# Editing a minibinder against a bacterial anti-sigma factor antagonist

The binder covered a mostly helical face of a bacterial anti-sigma factor antagonist, where a hydrophobic patch was bordered by serines and charged side chains. No design here was made or assayed, and both the structures and the effects on binding are predictions.

Target sequence: MEILKTEEHGVIILSPDGRLDSNSAPILEQEIGLIDSDDKGHHLLLDFSRVEYISSAGLRVVLKTVKERQTASKAFAVSNMQDHVREVFEISGFDSYVTIHHDTLKAIESFKV

Starting binder, 74 residues: GPKKTITKKVPFLIKPKGKSKPVPIEIEVTFDEDTEDIELRLLVLEAIEEQGYGPQDLVNQLPEIVEILKKARQ

The two are predicted to dock like this:
């Protein structure tokens, strides 16, 4: 799994490519951990436009991230989910736990940087 | 005092995409009185994945399964 990292207006954008499963979820978790350890107060956006599948392991990384960033008063959102991935978020109830945006640009604007 | 754990077997039918008939499965979930609803959902998904299924195979059944687990906690 490759993860593109960019930064715009105080928001770090991580864009994973492929499947978020038990093999790849630790890779995303590590990248998020590195961002949080840098302690620069950046907000975080996961751009899921290229995420084709998510398992419970991927959802667990998202849940961990929601809870940790809420405690640290750092914003966190997910954007651009493909329809079948968004359906998994809705059925699992994750749409009530994480802010979801259809459009990455609107997600960045919502962080009120 | 020490937290009580509950192990519950949940039998149900799962319908993988592209199958004409539901497949009977049974999962076993271990949790406690403090386990959050979202964590119960993850535990169910993990148990199903151990049997070779994915979250998409449980569309529209997960809330019902979680309610069964919550009632067993009471």
């Amino acid at each position: 799994m490759e993860i593109l990292k960019t930064e715009e207006h105080g928001v770090i954008i991580l864009s994973p490519d492929g499947r978020l499963d038990s093999n790849s979820a630790p890779i995303l978790e590590q990248e998020i951990g590195l961002i949080d350890s840098d302690d620069k107060g950046h907000h975080l956006l996961l751009d899921f436009s290229r995420v084709e599948y998510i398992s419970s392991a991927g959802l667990r990384v998202v849940l961990k991230t929601v809870k940790e960033r809420q405690t640290a008063s750092k914003a966190f959102a997910v954007s651009n989910m493909q329809d079948h991935v968004r359906e998994v978020f809705e059925i699992s109830g994750f749409d009530s736990y994480v802010t979801i945006h259809h459009d990455t640009l609107k997600a960045i604007e919502s962080f009120k940087v | 005092g020490p937290k009580k754990t509950i192990t519950k077997k949940v039998p149900f039918l799962i319908k993988p995409k592209g199958k004409s008939k539901p497949v009977p499965i049974e999962i076993e979930v271990t949790f406690d009185e403090d386990t959050e609803d979202i964590e119960l959902r993850l535990l169910v998904l993990e148990a199903i994945e151990e049997q070779g299924y994915g979250p998409q195979d449980l569309v529209n059944q997960l809330p019902e399964i979680v309610e069964i687990l919550k009632k067993a906690r009471q």

At the start, the binder's first helix laid Ile38 and Leu42 across a patch formed by target Leu59, Leu63, Phe94 and Tyr97. Binder Glu39 and Glu46 paired with target Arg60, and binder Glu36 with target Lys67. The following loop and second helix reached target Val88 and Ile91. Each variant was built on the parent, meaning the best design at that point, and compared with it.

## L43I

L43I was predicted to be neutral, and the parent was kept. Leucine and isoleucine both only grazed target Arg60 from the first helix. Binder Arg41, Leu45 and Leu58 picked up contacts elsewhere, to no net advantage.

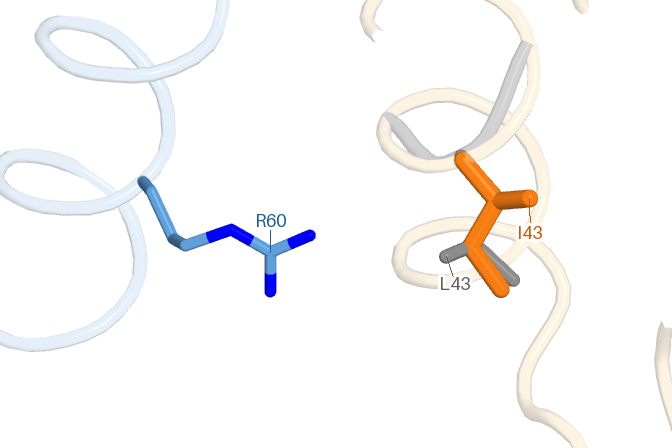
L43I beside target Arg60, with the old side chain in gray, the new one in orange and target residues in blue. Throughout, dashed lines are the polar contacts of just the one model drawn; the text follows the consensus of the predictions, so the two can differ.

## Q56T

Q56T came out ahead in the prediction and became the parent. In the loop between the binder's helices, glutamine had only brushed target Tyr53, whereas threonine settled against target Glu87 and Ile91. A short, branched side chain bearing both a methyl and a hydroxyl plausibly suited this partly greasy, partly polar spot. Binder Lys17 also gained a salt bridge to target Glu87.

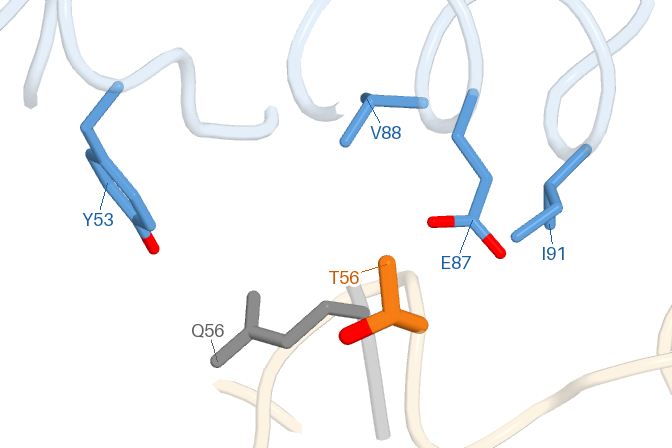
Q56T with target Tyr53, Glu87, Val88 and Ile91.

## R41L and L45Q

Together, R41L and L45Q were predicted to weaken binding greatly and were dropped. Binder Arg41, in the first helix, had donated a hydrogen bond to the backbone of target Ile91. Leucine has no side-chain donor and merely skimmed target Ser92. One turn along, Gln45 hydrogen-bonded to that serine, replacing a leucine's light contacts with target Ser56, Leu59 and Ser92. Losing the backbone bond or putting an amide near the hydrophobic patch could each have been costly.

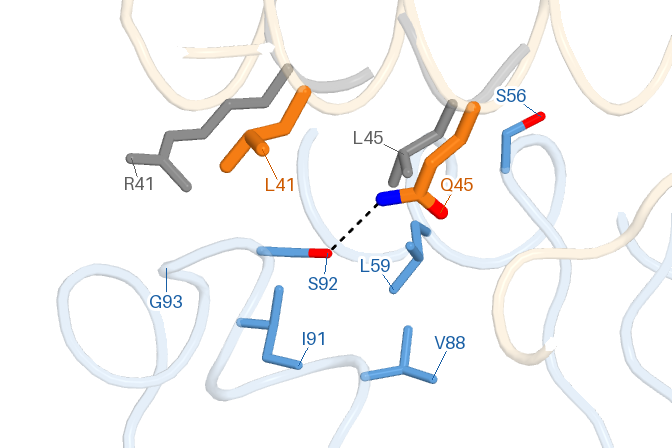
R41L and L45Q among target Ser56, Leu59, Val88, Ile91, Ser92 and Gly93.

## E39V and L42F

The variant carrying E39V and L42F fell far behind in the prediction and was discarded. Valine gave up binder Glu39's salt bridge to target Arg60 for faint contact with target Leu63 and Lys67. Binder Leu42 had nestled among target Ser56, Leu59, Arg60, Leu63 and Phe94, and phenylalanine kept all but the serine. The rigid ring may have fitted this hollow poorly, although its effect could not be separated from that of the valine.

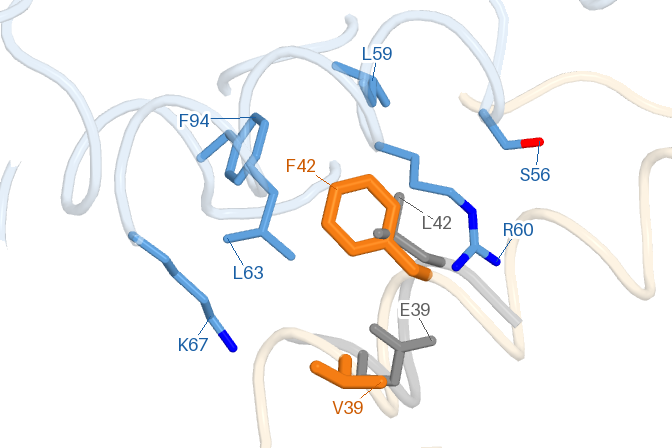
E39V and L42F facing target Ser56, Leu59, Arg60, Leu63, Lys67 and Phe94.

## P55I and V59K

Predicted binding was improved by P55I with V59K, and both loop edits entered the parent. Binder Pro55 had rested on target Val88, and isoleucine extended that contact to target Ser55 and Ile91. At binder position 59, lysine stayed as marginal to target Ile91 as valine had been. Broader hydrophobic cover was a plausible explanation, but neither edit was tried alone.

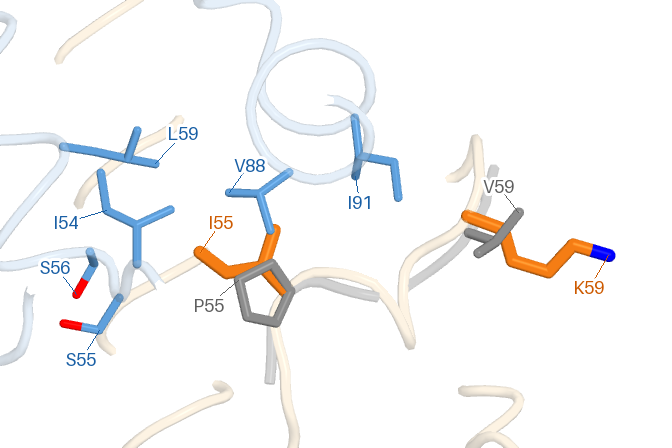
P55I and V59K near target Ile54, Ser55, Ser56, Leu59, Val88 and Ile91.

## G54L

With G54L, predicted binding was essentially unchanged, so glycine stayed. This binder loop residue had no steady contact with the target, and leucine reached only the fringe of target Tyr53, probably burying too little surface to matter.

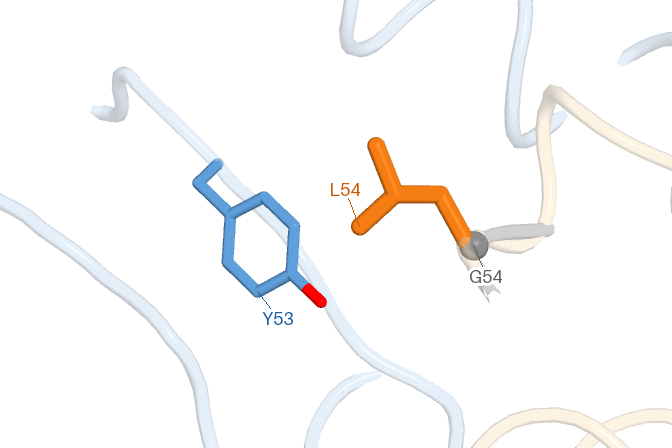
G54L next to target Tyr53.

## I48V

I48V made no real difference to the prediction and was not retained. Neither side chain at this first-helix position engaged the target. Binder Ile55 lost its contact with target Ile91 at no evident cost, suggesting that this contact was dispensable.

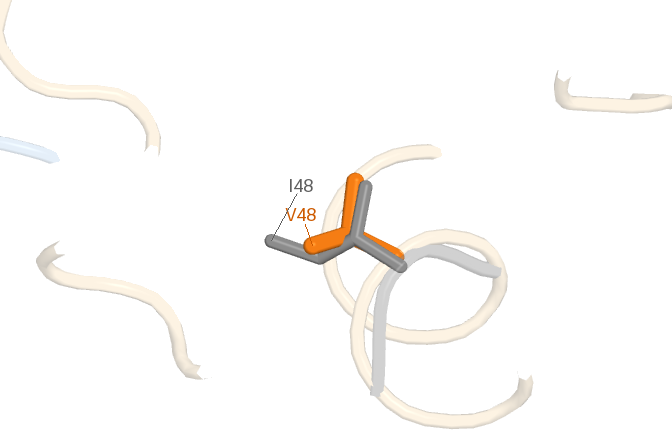
I48V, with no target residue close enough to be drawn.

## E36Q

The predicted effect of E36Q was neutral, leaving the parent in place. Just before the first helix, binder Glu36 had formed a salt bridge with target Lys67, while the uncharged glutamine lay loosely by target Lys67 and Tyr97. Ion pairs at an interface's rim often contribute little because water competes for both partners.

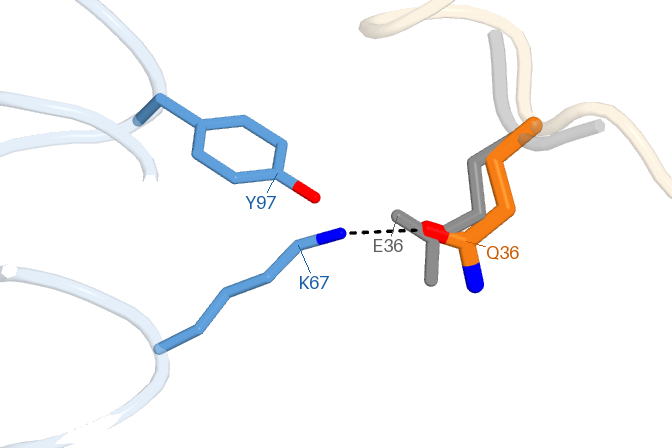
E36Q with target Lys67 and Tyr97.

## D32L

D32L came out level with the parent in the prediction and was set aside. The position lay on the binder's second strand, where neither aspartate nor leucine made lasting contact with the target.

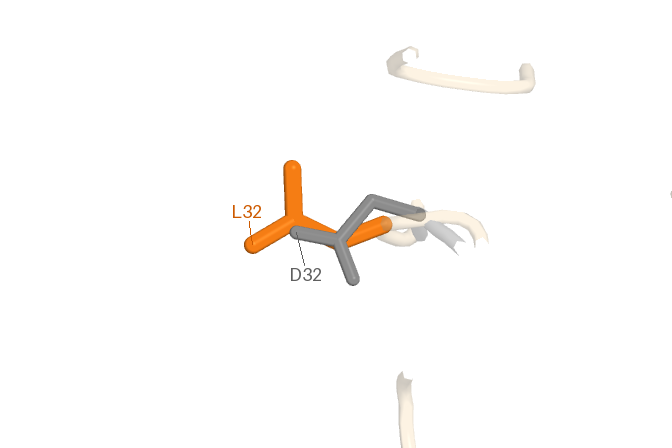
D32L, with no target residue near enough to show.

## L43M

L43M left predicted binding about where it was, and leucine remained. Like leucine and isoleucine, the more flexible methionine only brushed target Arg60, marking this helix position as peripheral.

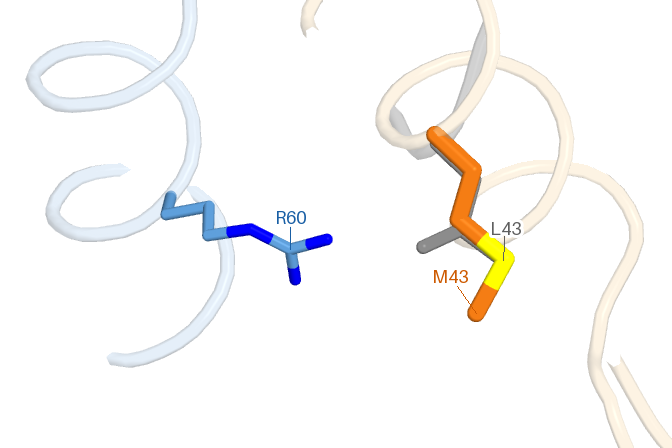
L43M beside target Arg60.

## K3P and K17E

The loop edits K3P and K17E were jointly predicted to be neutral and were not carried forward. Binder position 3 had no steady target contact with either residue. At position 17, a salt bridge to target Glu87 gave way to a close approach of like charges. Tolerance of that reversal suggested that the bridge gained with Q56T was not the main source of its benefit.

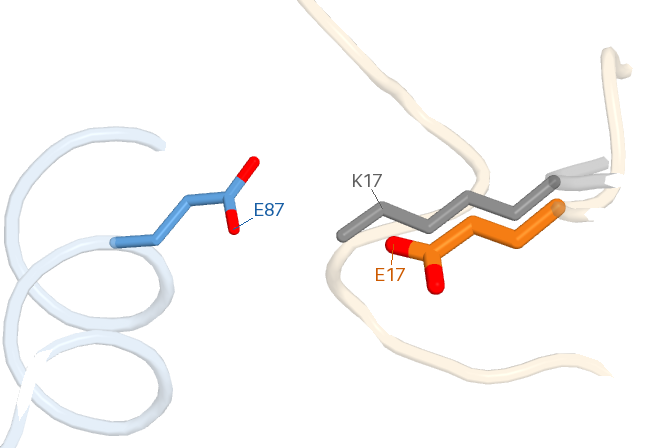
K17E opposite target Glu87.

## E39R

For E39R, the prediction showed no appreciable change, and the parent stood. Binder position 39 lost its salt bridge to target Arg60, and the arginine lay against target Leu63, perhaps compensating through its long aliphatic stem. This cast suspicion on L42F in the earlier pair, although valine at 39 was never tested alone.

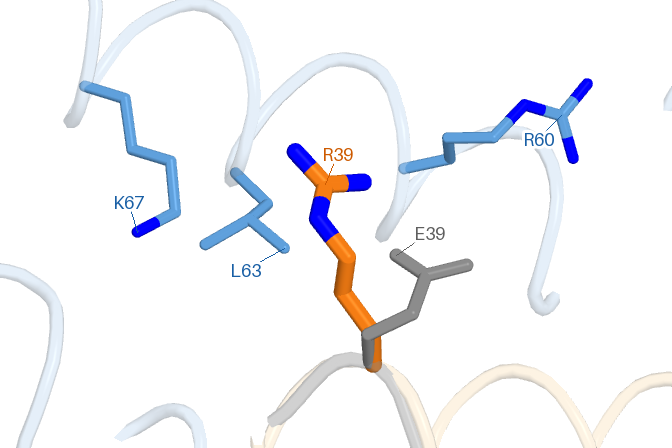
E39R with target Arg60, Leu63 and Lys67.

## E46D

E46D was predicted neither to strengthen nor to weaken binding, and was not adopted. The shorter acid on the first helix preserved the salt bridge to target Arg60 and added a hydrogen bond to target Ser56. Either length appeared to serve, though the need for the charge itself went untested.

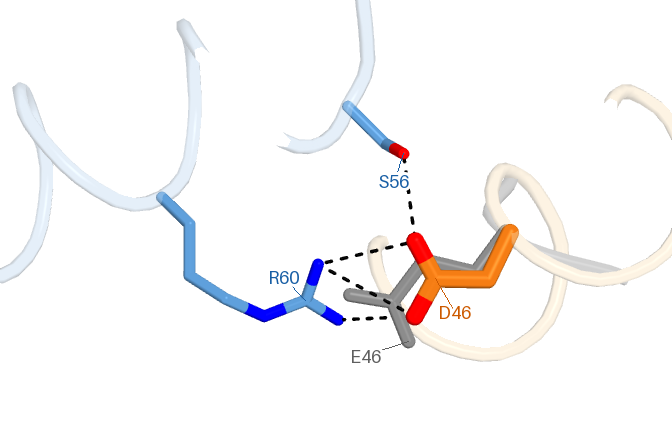
E46D with target Ser56 and Arg60.

## K21E and G54L

Combining K21E with G54L had a neutral predicted effect, and neither was kept. Binder loop residue 21 had no stable contact with the target in either charge state, while Leu54 again only skimmed target Tyr53.

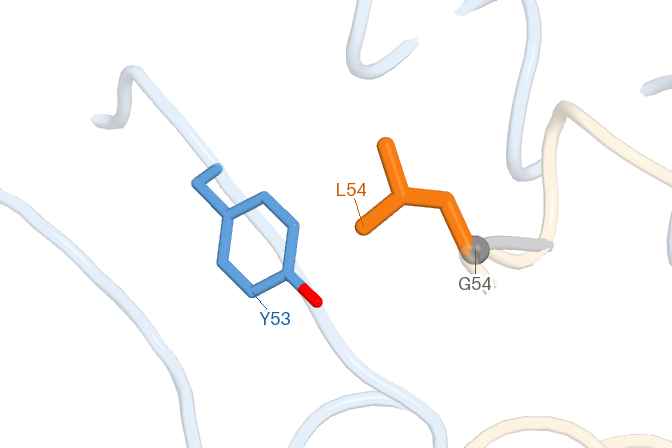
G54L alongside target Tyr53.

## I38V

I38V finished about even with the parent in the prediction, so isoleucine stayed. Although a carbon smaller, valine still reached target Leu63, Phe94 and Tyr97 from the first helix, which probably explained the tolerance. Binder Ile55 again slipped off target Ile91.

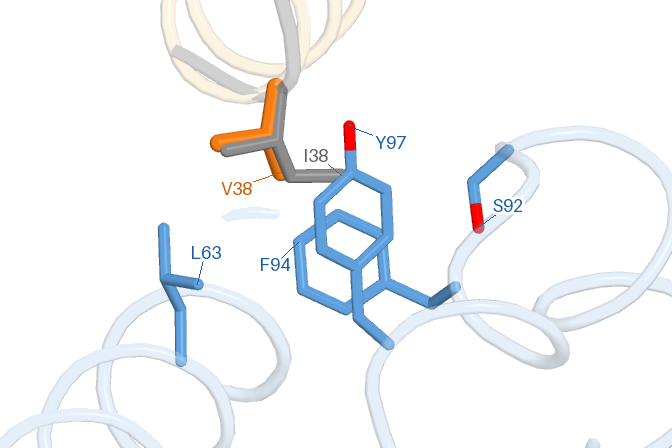
I38V with target Leu63, Ser92, Phe94 and Tyr97.

## L42A and T56S

L42A with T56S was predicted to be strongly deleterious and was rejected. Alanine withdrew from the hollow binder Leu42 had filled, leaving slight contact with target Ser56, Arg60 and Phe94. Binder Thr56 had by now lain against target His84, Glu87 and Ile91, but serine, lacking the methyl, only grazed the isoleucine. Binder Glu39 also lost its bridge to target Arg60, and binder Ile55 its contact with target Ser55. Both edits removed packing, so the penalty could not be assigned to either alone.

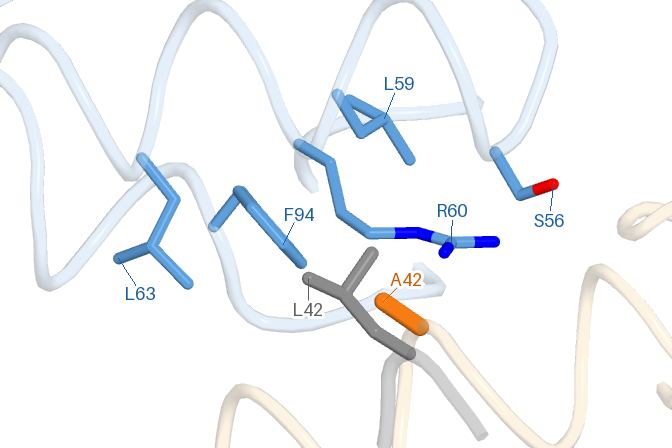
L42A facing target Ser56, Leu59, Arg60, Leu63 and Phe94.

## T56V and L62M

Predicted binding was reduced by T56V with L62M, and the parent was retained. Valine, shaped like threonine but without its hydroxyl, held on to target Glu87 while losing His84 and Ile91. In the second helix, methionine traded binder Leu62's contact with target Ser92 for a glancing one with Ile91. Binder Arg41 moved its backbone hydrogen bond from target Ser92, its partner in this parent, to Ile91, and binder Ile38 gained contact with target Gly93. Either edit might have unsettled the fit.

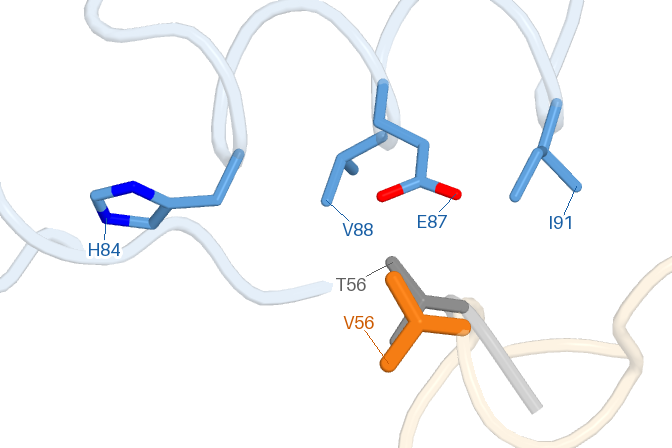
T56V with target His84, Glu87, Val88 and Ile91.

## L45A and G54L

L45A paired with G54L was predicted to be neutral and went no further. Binder Leu45 had only lightly met target Ser56, Leu59 and Ser92, and alanine kept just a trace of the Ser56 contact. Leu54 again brushed target Tyr53, while binder Ile55 lost contact with target Ser55 and Ile91. Bulk at 45 thus seemed unnecessary, and the added reach of Ile55 looked a less complete explanation for the earlier gain.

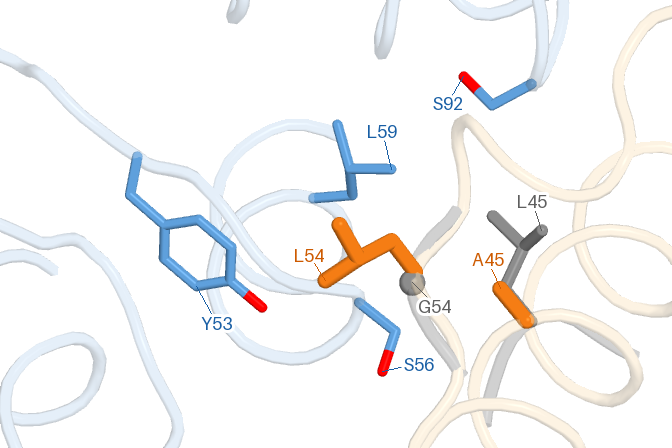
L45A and G54L with target Tyr53, Ser56, Leu59 and Ser92.

## R41K and T56Q

The predicted effect of R41K with T56Q was negative, and both were dropped. Lysine kept the charge at binder position 41 but lost the hydrogen bond to the backbone of target Ser92, only skirting Ser92 and Gly93. Glutamine at 56 hydrogen-bonded to target Glu87 and the backbone of His84, but gave up threonine's packing, including that against Ile91. Binder Leu62 left target Ser92, and binder Ile55 shifted there from target Ser55. Since threonine had already outperformed glutamine as a single edit, the reversion might account for the decline without any help from the lysine.

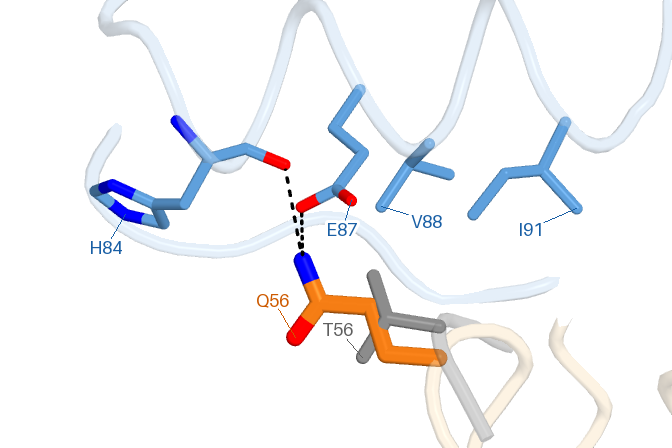
T56Q with target His84, Glu87, Val88 and Ile91.

## The final design and what the target wants

The best design carried P55I, Q56T and V59K, all in the loop between the helices. It came out far ahead of the start in the prediction, with a confidently modelled interface.

Final binder: GPKKTITKKVPFLIKPKGKSKPVPIEIEVTFDEDTEDIELRLLVLEAIEEQGYGITDLKNQLPEIVEILKKARQ

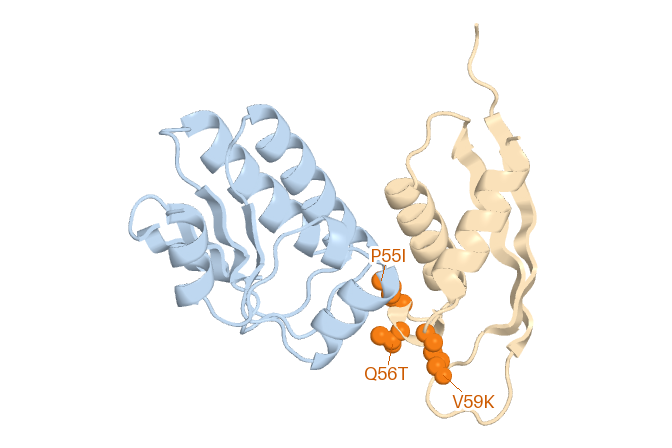
The whole final complex, with the target in pale blue, the binder in pale orange and side chains that differ from the start as orange spheres.

The predictions favored aliphatic side chains on the target's hydrophobic patch: leucine at binder position 42 against target Leu59, Leu63 and Phe94, and isoleucine or valine at 38 against target Leu63, Phe94 and Tyr97. In the loop they favored threonine at 56 against target His84, Glu87 and Ile91, the only gain traced to a single edit. They also favored isoleucine at 55 over target Val88, together with lysine at 59.

Among the polar contacts, binder Arg41 bonded to the target backbone around Ile91 and Ser92, an acid at 46 paired with target Arg60, and the unedited Glu49 hydrogen-bonded to target Ser56. The salt bridges from binder positions 17, 36 and 39 could each be given up with little predicted cost, and edits at 43, 48 and 54 offered no gain.

The changes to avoid were enlarging or truncating binder Leu42, replacing Arg41, and exchanging Thr56 for serine, valine or glutamine. All appeared in variants with weaker predicted binding, although, apart from the comparison of glutamine with threonine, each was seen only alongside another edit.